Target, a bulb-type lectin domain-containing protein from Chenopodium quinoa: MPWVSPSKDFAFGFQKIESGSFLLAIWFNRIPEKTITWSSNREIPVPRGSKVELTARSLILTNPSGRKVWRAGLLAGSSSSSRGVTLASAAMLDTGNFVLMDRASAVLWQSFDEPTDTLLPTRR

Starting design, a 68-residue minibinder: GVISADEQEEEYSKEEIEEFAERILKKFKKLKKKVNKKYLKYPLKKLKKVIKKYGGKKLKFELKKLLQ

The predicted pose of the binder on its target:
Amino acid sequence: MPWVSPSKDFAFGFQKIESGSFLLAIWFNRIPEKTITWSSNREIPVPRGSKVELTARSLILTNPSGRKVWRAGLLAGSSSSSRGVTLASAAMLDTGNFVLMDRASAVLWQSFDEPTDTLLPTRR
Amino acid sequence: GVISADEQEEEYSKEEIEEFAERILKKFKKLKKKVNKKYLKYPLKKLKKVIKKYGGKKLKFELKKLLQ
Repeated sequence: MPWVSPSKDFAFGFQKIESGSFLLAIWFNRIPEKTITWSSNREIPVPRGSKVELTARSLILTNPSGRKVWRAGLLAGSSSSSRGVTLASAAMLDTGNFVLMDRASAVLWQSFDEPTDTLLPTRR
Repeated sequence: GVISADEQEEEYSKEEIEEFAERILKKFKKLKKKVNKKYLKYPLKKLKKVIKKYGGKKLKFELKKLLQ
């Protein structure tokens, strides 16, 4: 099940593409095309059975063999600096932004900080 | 991957899609004032496609104003 924004206008999750693989992505959820507005992992697809998990340290994409293929790059300095920094929740917002937050709802990572416009569309 | 169960709305009316696109355009207009515009470049490109396919003259005009 994808994370769906309160209005259901946006969703974050896996979308199947023509090759049969999947992108971890955000899309316009209220149109039939489900047009992608953001994608992780440099838009590199992952196989069926891949999963994304929120852990105390990050949001992690793993392939079916268990290999980590992408993770949300929390402000990288935080991984080296604070022991008190722990992810507590994630939310798909009605703005199209997906956010990871601590217990105080402070945003520690957001998809808006990693725009999907400069990577080539896959190697195709 | 997981697709929402409500994708059974394959018969979206053009009016419903236009209302959606107008709602998203308003959200992006507000966001453009708050965030680095690079963050909206790709989503706006995608919204442009939706509006070109489903939008009427008024909505296309509003999009054009935003892209200036």

The target site combined a hydrophobic patch (Phe10, Phe28, Ile31) with charged loop residues (Asp9, Arg30, Glu33) and a flank formed by Thr35, Thr37, Thr95 and Phe112. The binder met it mainly through helices 2 and 3.

All structures and effects on binding were computed, not measured. Each round was compared with the reference, the best design up to that point. Residues below are the binder's unless assigned to the target.

## Round 1: I24P

Ile24, in helix 2, packed against target Asp9, Phe10 and Phe28. Proline was predicted to be strongly deleterious, and the complex could not be modelled reliably. Lacking a backbone amide hydrogen, proline probably disrupted the helix while also removing hydrophobic bulk.

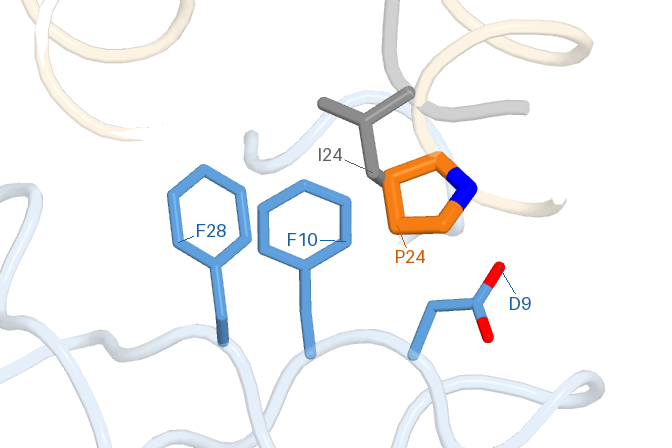
I24P beside target Asp9, Phe10 and Phe28, with the old side chain gray, the new one orange and target residues blue. In every panel, a dashed line is a polar contact in that particular model; the discussion ignores those that don't recur across predictions.

## Round 2: D6E/F20L/K53I

Asp6 had no persistent target contact, Phe20 lay against target Asp9, Phe28, Arg30 and Ile31, and Lys53 formed a salt bridge with target Glu33. The combination was predicted to impair binding severely. No dependable binding arrangement emerged. Losing the aromatic ring, the charge pair or both could have been responsible.

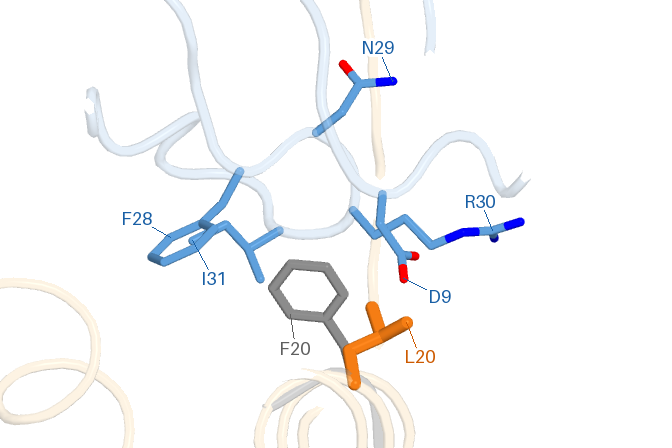
F20L, superimposed on the earlier design's pose, near target Asp9, Phe28, Arg30 and Ile31.

## Round 3: K27V

Lys27, in helix 2, paired with target Asp9 and hydrogen-bonded to the backbone of target Asp94. Valine was predicted to be beneficial, and this variant became the reference. The binder shifted, with Val27 resting on target Thr95 and Tyr42 reaching target Leu120. A compact nonpolar group may have fitted better than lysine, whose charge is costly to shield from water.

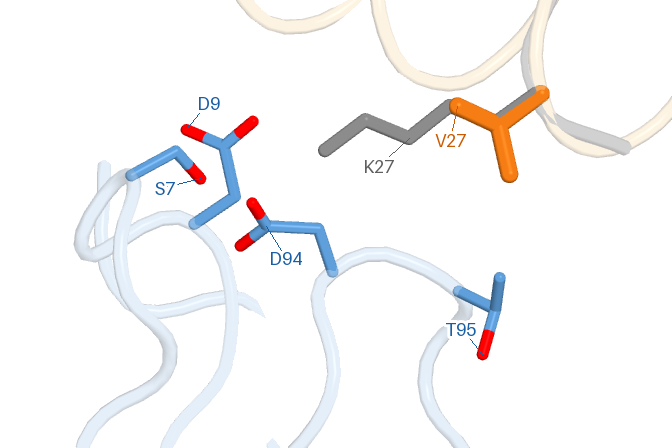
K27V with target Asp9, Asp94 and Thr95.

## Round 4: L25I

Leu25 sat in helix 2 without lasting target contact. Its isomer was predicted to be neutral and was not retained. Ile25 also stayed clear of the target, consistent with the small effect. Elsewhere, Glu10 gained a salt bridge to target Lys34, while Tyr42 left target Leu120.

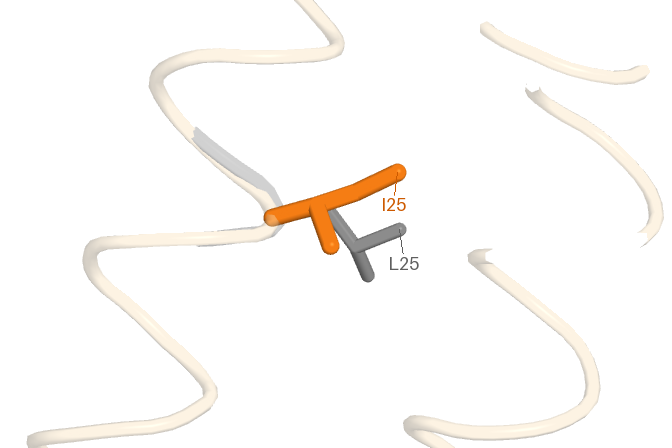
L25I, with no target residue near enough to be drawn.

## Round 5: F20Y/L47A

Phe20 and Leu47 approached target Phe28 from helices 2 and 3, respectively. The pair brought a large predicted loss. Tyr20 kept its packing and added hydrogen bonds to the backbone of target Asp9 and Asn29, and Ala47 still touched target Phe28. However, Ile17, Ile24 and binder Phe28 each lost contacts. Either the added hydroxyl or the smaller alanine may have disturbed the surrounding fit.

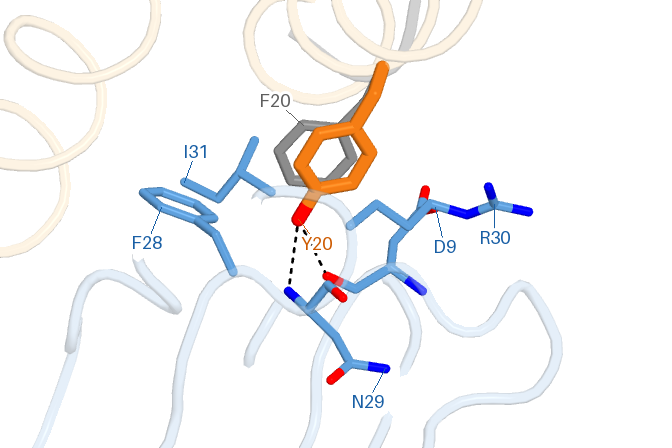
F20Y among target Asp9, Phe28, Asn29, Arg30 and Ile31.

## Round 6: R23H/F28S/Y42F

Arg23 formed a salt bridge with target Asp9, binder Phe28 packed against target Phe10 and Phe28, and Tyr42 touched target Thr37, Thr116 and Leu120. These mutations were predicted to destabilize the complex greatly. His23 offered target Asp9 only a hydrogen bond, Ser28 disengaged, and Phe42 kept the threonine contacts. The missing charge pair and aromatic packing were both plausible causes.

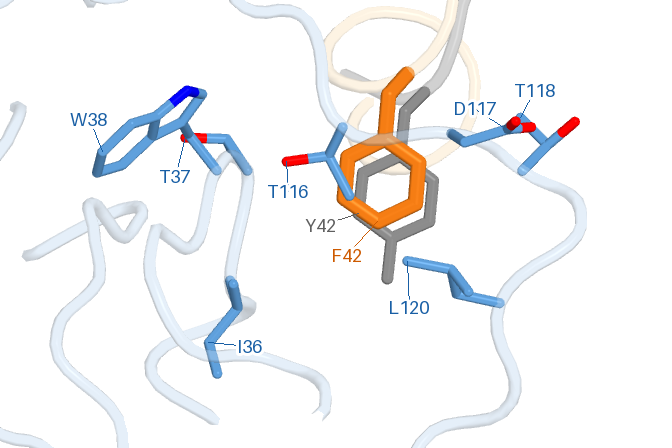
Y42F near target Thr37, Thr116 and Leu120.

## Round 7: R23L/L47N

Arg23 paired with target Asp9, and Leu47 covered target Phe28. Replacing both was predicted to be highly damaging, and the binder's placement became uncertain. Leucine cannot complement a carboxylate, and asparagine is a poor partner for a hydrophobic patch, so either could have contributed.

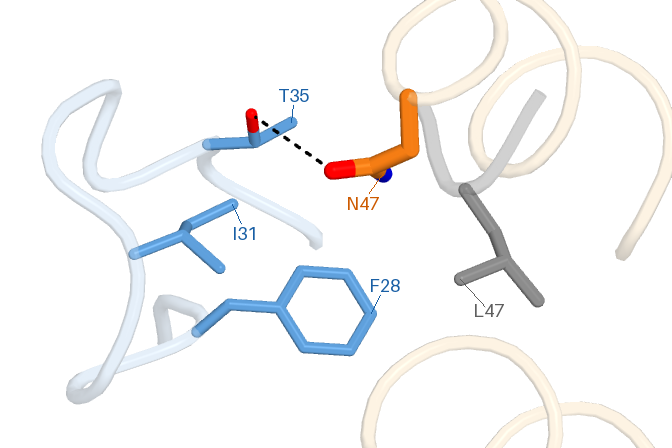
L47N with target Phe28, Ile31 and Thr35.

## Round 8: S4W/L31Q/Y42H

Ser4 had no regular partner on the target, Leu31 touched target Thr95 and Phe112, and Tyr42 lay along target Thr37, Thr116 and Leu120. A large predicted loss followed. Trp4 remained unengaged, Gln31 kept leucine's neighbours, and His42 lost target Leu120 but hydrogen-bonded to target Arg42. Placing polar groups against nonpolar surface may have been costly, although no mutation was isolated.

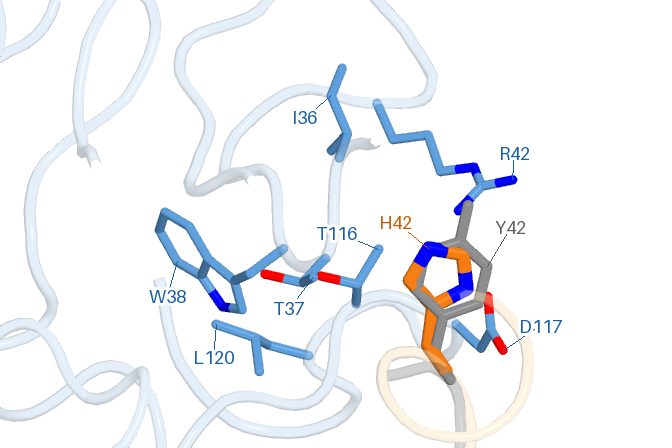
Y42H near target Thr37, Arg42, Thr116 and Leu120.

## Round 9: I17F

Ile17, early in helix 2, packed against target Ile31 and Pro32. Phenylalanine was predicted to be strongly deleterious. It kept only target Ile31, while Val50 moved from target Phe28 to Thr35 and Tyr42 lost target Leu120. The rigid ring was probably too bulky to fit without displacing other contacts.

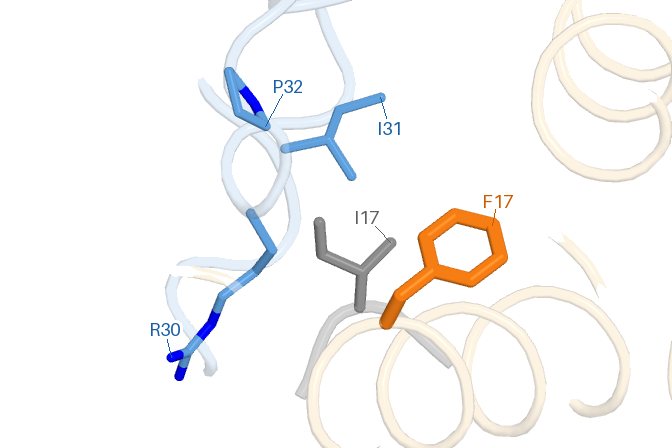
I17F beside target Arg30, Ile31 and Pro32.

## Round 10: Y42F

Tyr42, in helix 3, contacted target Thr37, Thr116 and Leu120. Removing its hydroxyl alone was predicted to be tolerated, leaving the reference unchanged. Phe42 kept the threonines and exchanged target Leu120 for Leu119. The hydroxyl thus seemed dispensable, pointing to R23H, F28S or both as the main problem in round 6.

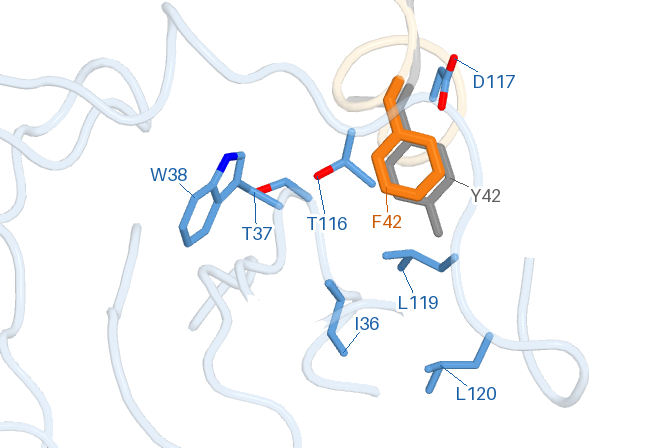
Y42F with target Thr37, Thr116, Leu119 and Leu120.

## Round 11: F20I

Phe20 spanned target Asp9, Phe28, Arg30 and Ile31. Isoleucine was predicted to impair binding. The binder shifted, Ile20 reached only target Arg30 and Ile31, and Ile17 lost its contact with target Ile31. A shorter, branched side chain apparently could not cover the same surface as the ring.

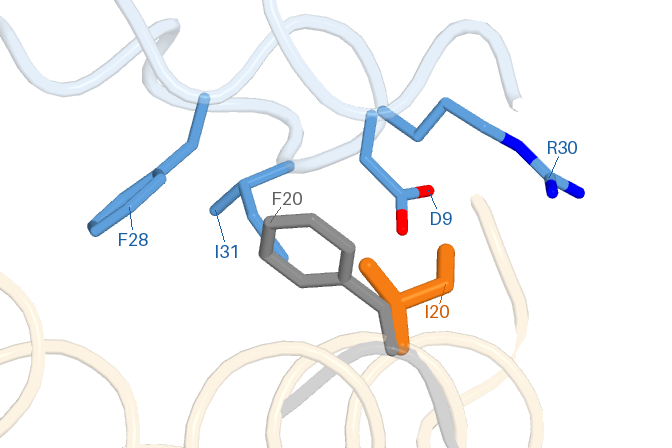
F20I among target Asp9, Phe28, Arg30 and Ile31.

## Round 12: L47Y

Leu47 packed against target Phe28. Tyrosine was predicted to be neutral and was not carried forward. It maintained that contact as the binder shifted, with Tyr42 gaining target Thr118 and binder Phe28 losing target Phe10. The interface seemed able to accommodate a larger ring here without profiting from it.

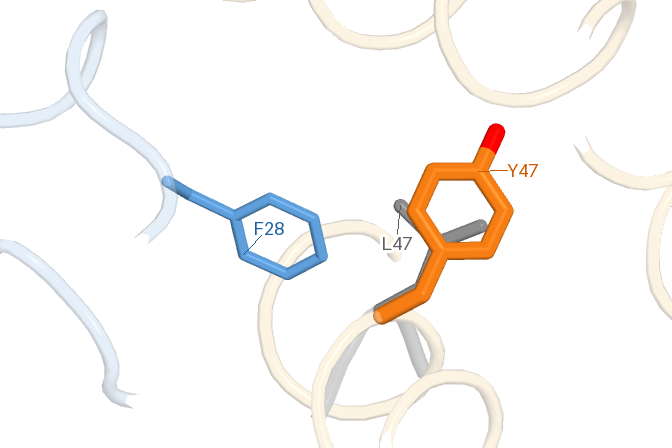
L47Y beside target Phe28.

## Round 13: A5K/K46Q/L67M

Ala5 and Leu67 lacked stable target contacts, while Lys46, in helix 3, lay against target Thr35. The set was predicted to be advantageous and became the reference. Gln46 kept that packing and hydrogen-bonded to the backbone of target Ile36, and Lys38 reached target Pro115. Lys5 and Met67 stayed off the interface. The new amide bond to the target offered a plausible explanation, though K46Q was not tested alone.

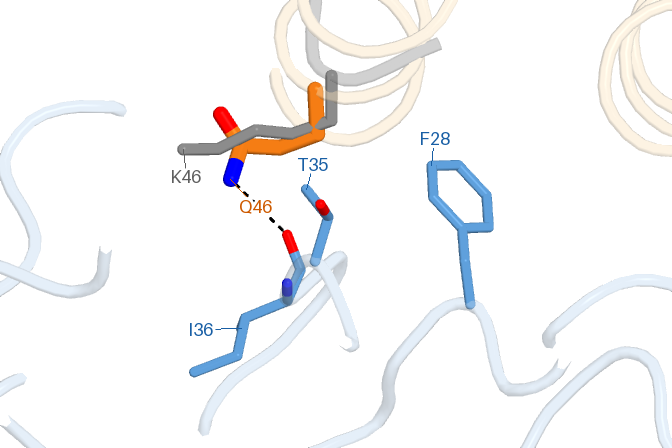
K46Q near target Phe28, Thr35 and Ile36.

## Round 14: Y42F

In the new reference, Tyr42 touched target Thr37, Thr116, Thr118 and Leu120. The predicted effect of phenylalanine was again neutral, and tyrosine stayed. Phe42 held the threonine contacts and traded target Leu120 for Leu119, suggesting that the ring supplied the useful packing.

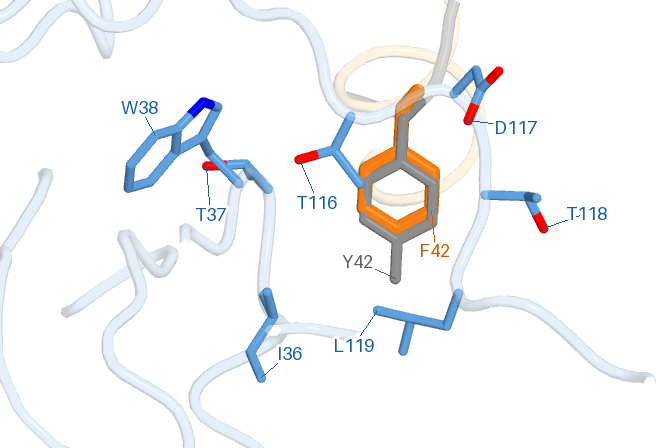
Y42F with target Thr37, Thr116, Thr118 and Leu119.

## Round 15: I24F/F28M

Ile24 and binder Phe28, a helical turn apart, shared target Phe10 and Phe28, with Ile24 also touching target Asp9. The double mutation was predicted to destabilize the complex. Phe24 reached both target rings, but Met28 made no sustained contact, and Leu31, Val35 and Lys38 lost packing. Moving the aromatic group along the helix apparently failed to reproduce the original fit.

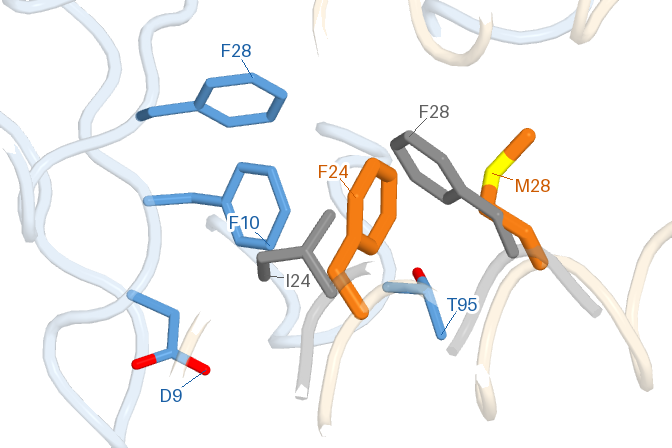
I24F/F28M with target Asp9, Phe10, Phe28 and Thr95.

## Round 16: R23F

Arg23 formed its salt bridge with target Asp9 despite lying near the like-charged target Arg30. Phenylalanine was predicted to be severely damaging. Phe23 only grazed target Asp9. Together with the histidine and leucine variants, this single mutation suggested that the salt bridge outweighed any repulsion.

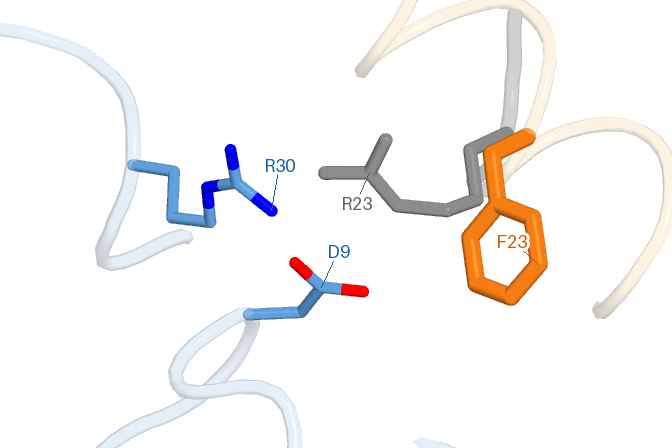
R23F near target Asp9 and Arg30.

## Round 17: D6A/P43L

Asp6, in helix 1, had no enduring target contact, and Pro43, in helix 3, touched target Thr37. The pair gave a predicted gain and became the reference. Ala6 remained unengaged, and Leu43 kept the Thr37 contact. Tyr39 switched its hydrogen bond from the backbone of target Gly96 to that of Thr37, and Tyr42 gained one to the backbone of target Ile36. Leu31 and Lys38 lost some packing. Removing proline may have regularized helix 3, but the contribution of D6A was not separated.

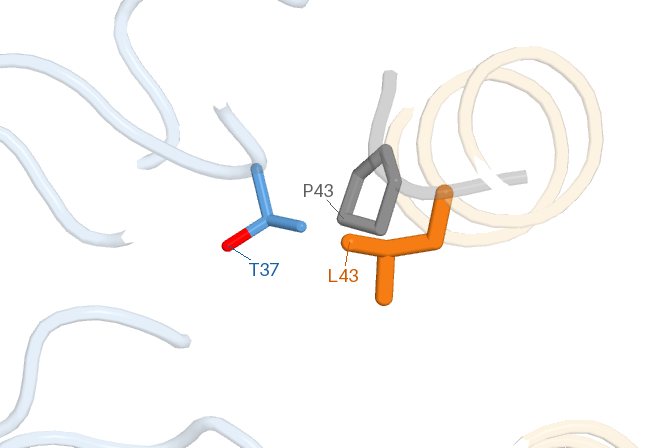
P43L beside target Thr37.

## The final design and its site

The best design overall carried A5K/D6A/K27V/P43L/K46Q/L67M. It was predicted to improve binding greatly over the start, and its interface was modelled with confidence.

Final sequence: GVISKAEQEEEYSKEEIEEFAERILKVFKKLKKKVNKKYLKYLLKQLKKVIKKYGGKKLKFELKKLMQ

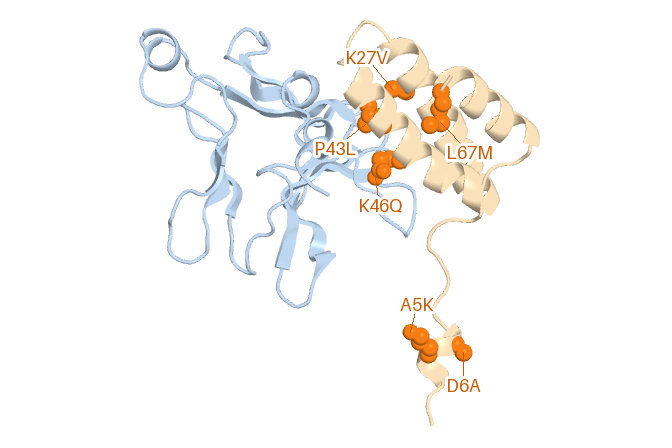
The final complex, with the target pale blue, the binder pale orange and side chains that differ from the start as orange spheres.

The predictions favored a closely fitted hydrophobic centre over target Phe10, Phe28 and Ile31: phenylalanine at binder positions 20 and 28, isoleucine at 17 and 24, and leucine or tyrosine at 47. Valine suited position 27 beside target Thr95, and Leu31 covered target Phe112.

At the edges, the predictions favored Arg23 opposite target Asp9, while Lys53 remained paired with target Glu33. Position 42 accepted tyrosine or phenylalanine. Gln46 and Leu43 belonged to beneficial combinations that added hydrogen bonds to the target backbone at Ile36 and Thr37.

The clearest changes to avoid were proline at 24, phenylalanine at 17, isoleucine at 20 and loss of the charge at 23. Small or polar replacements at 28, 31 and 47 also appeared unfavorable, though they were tested only in combination.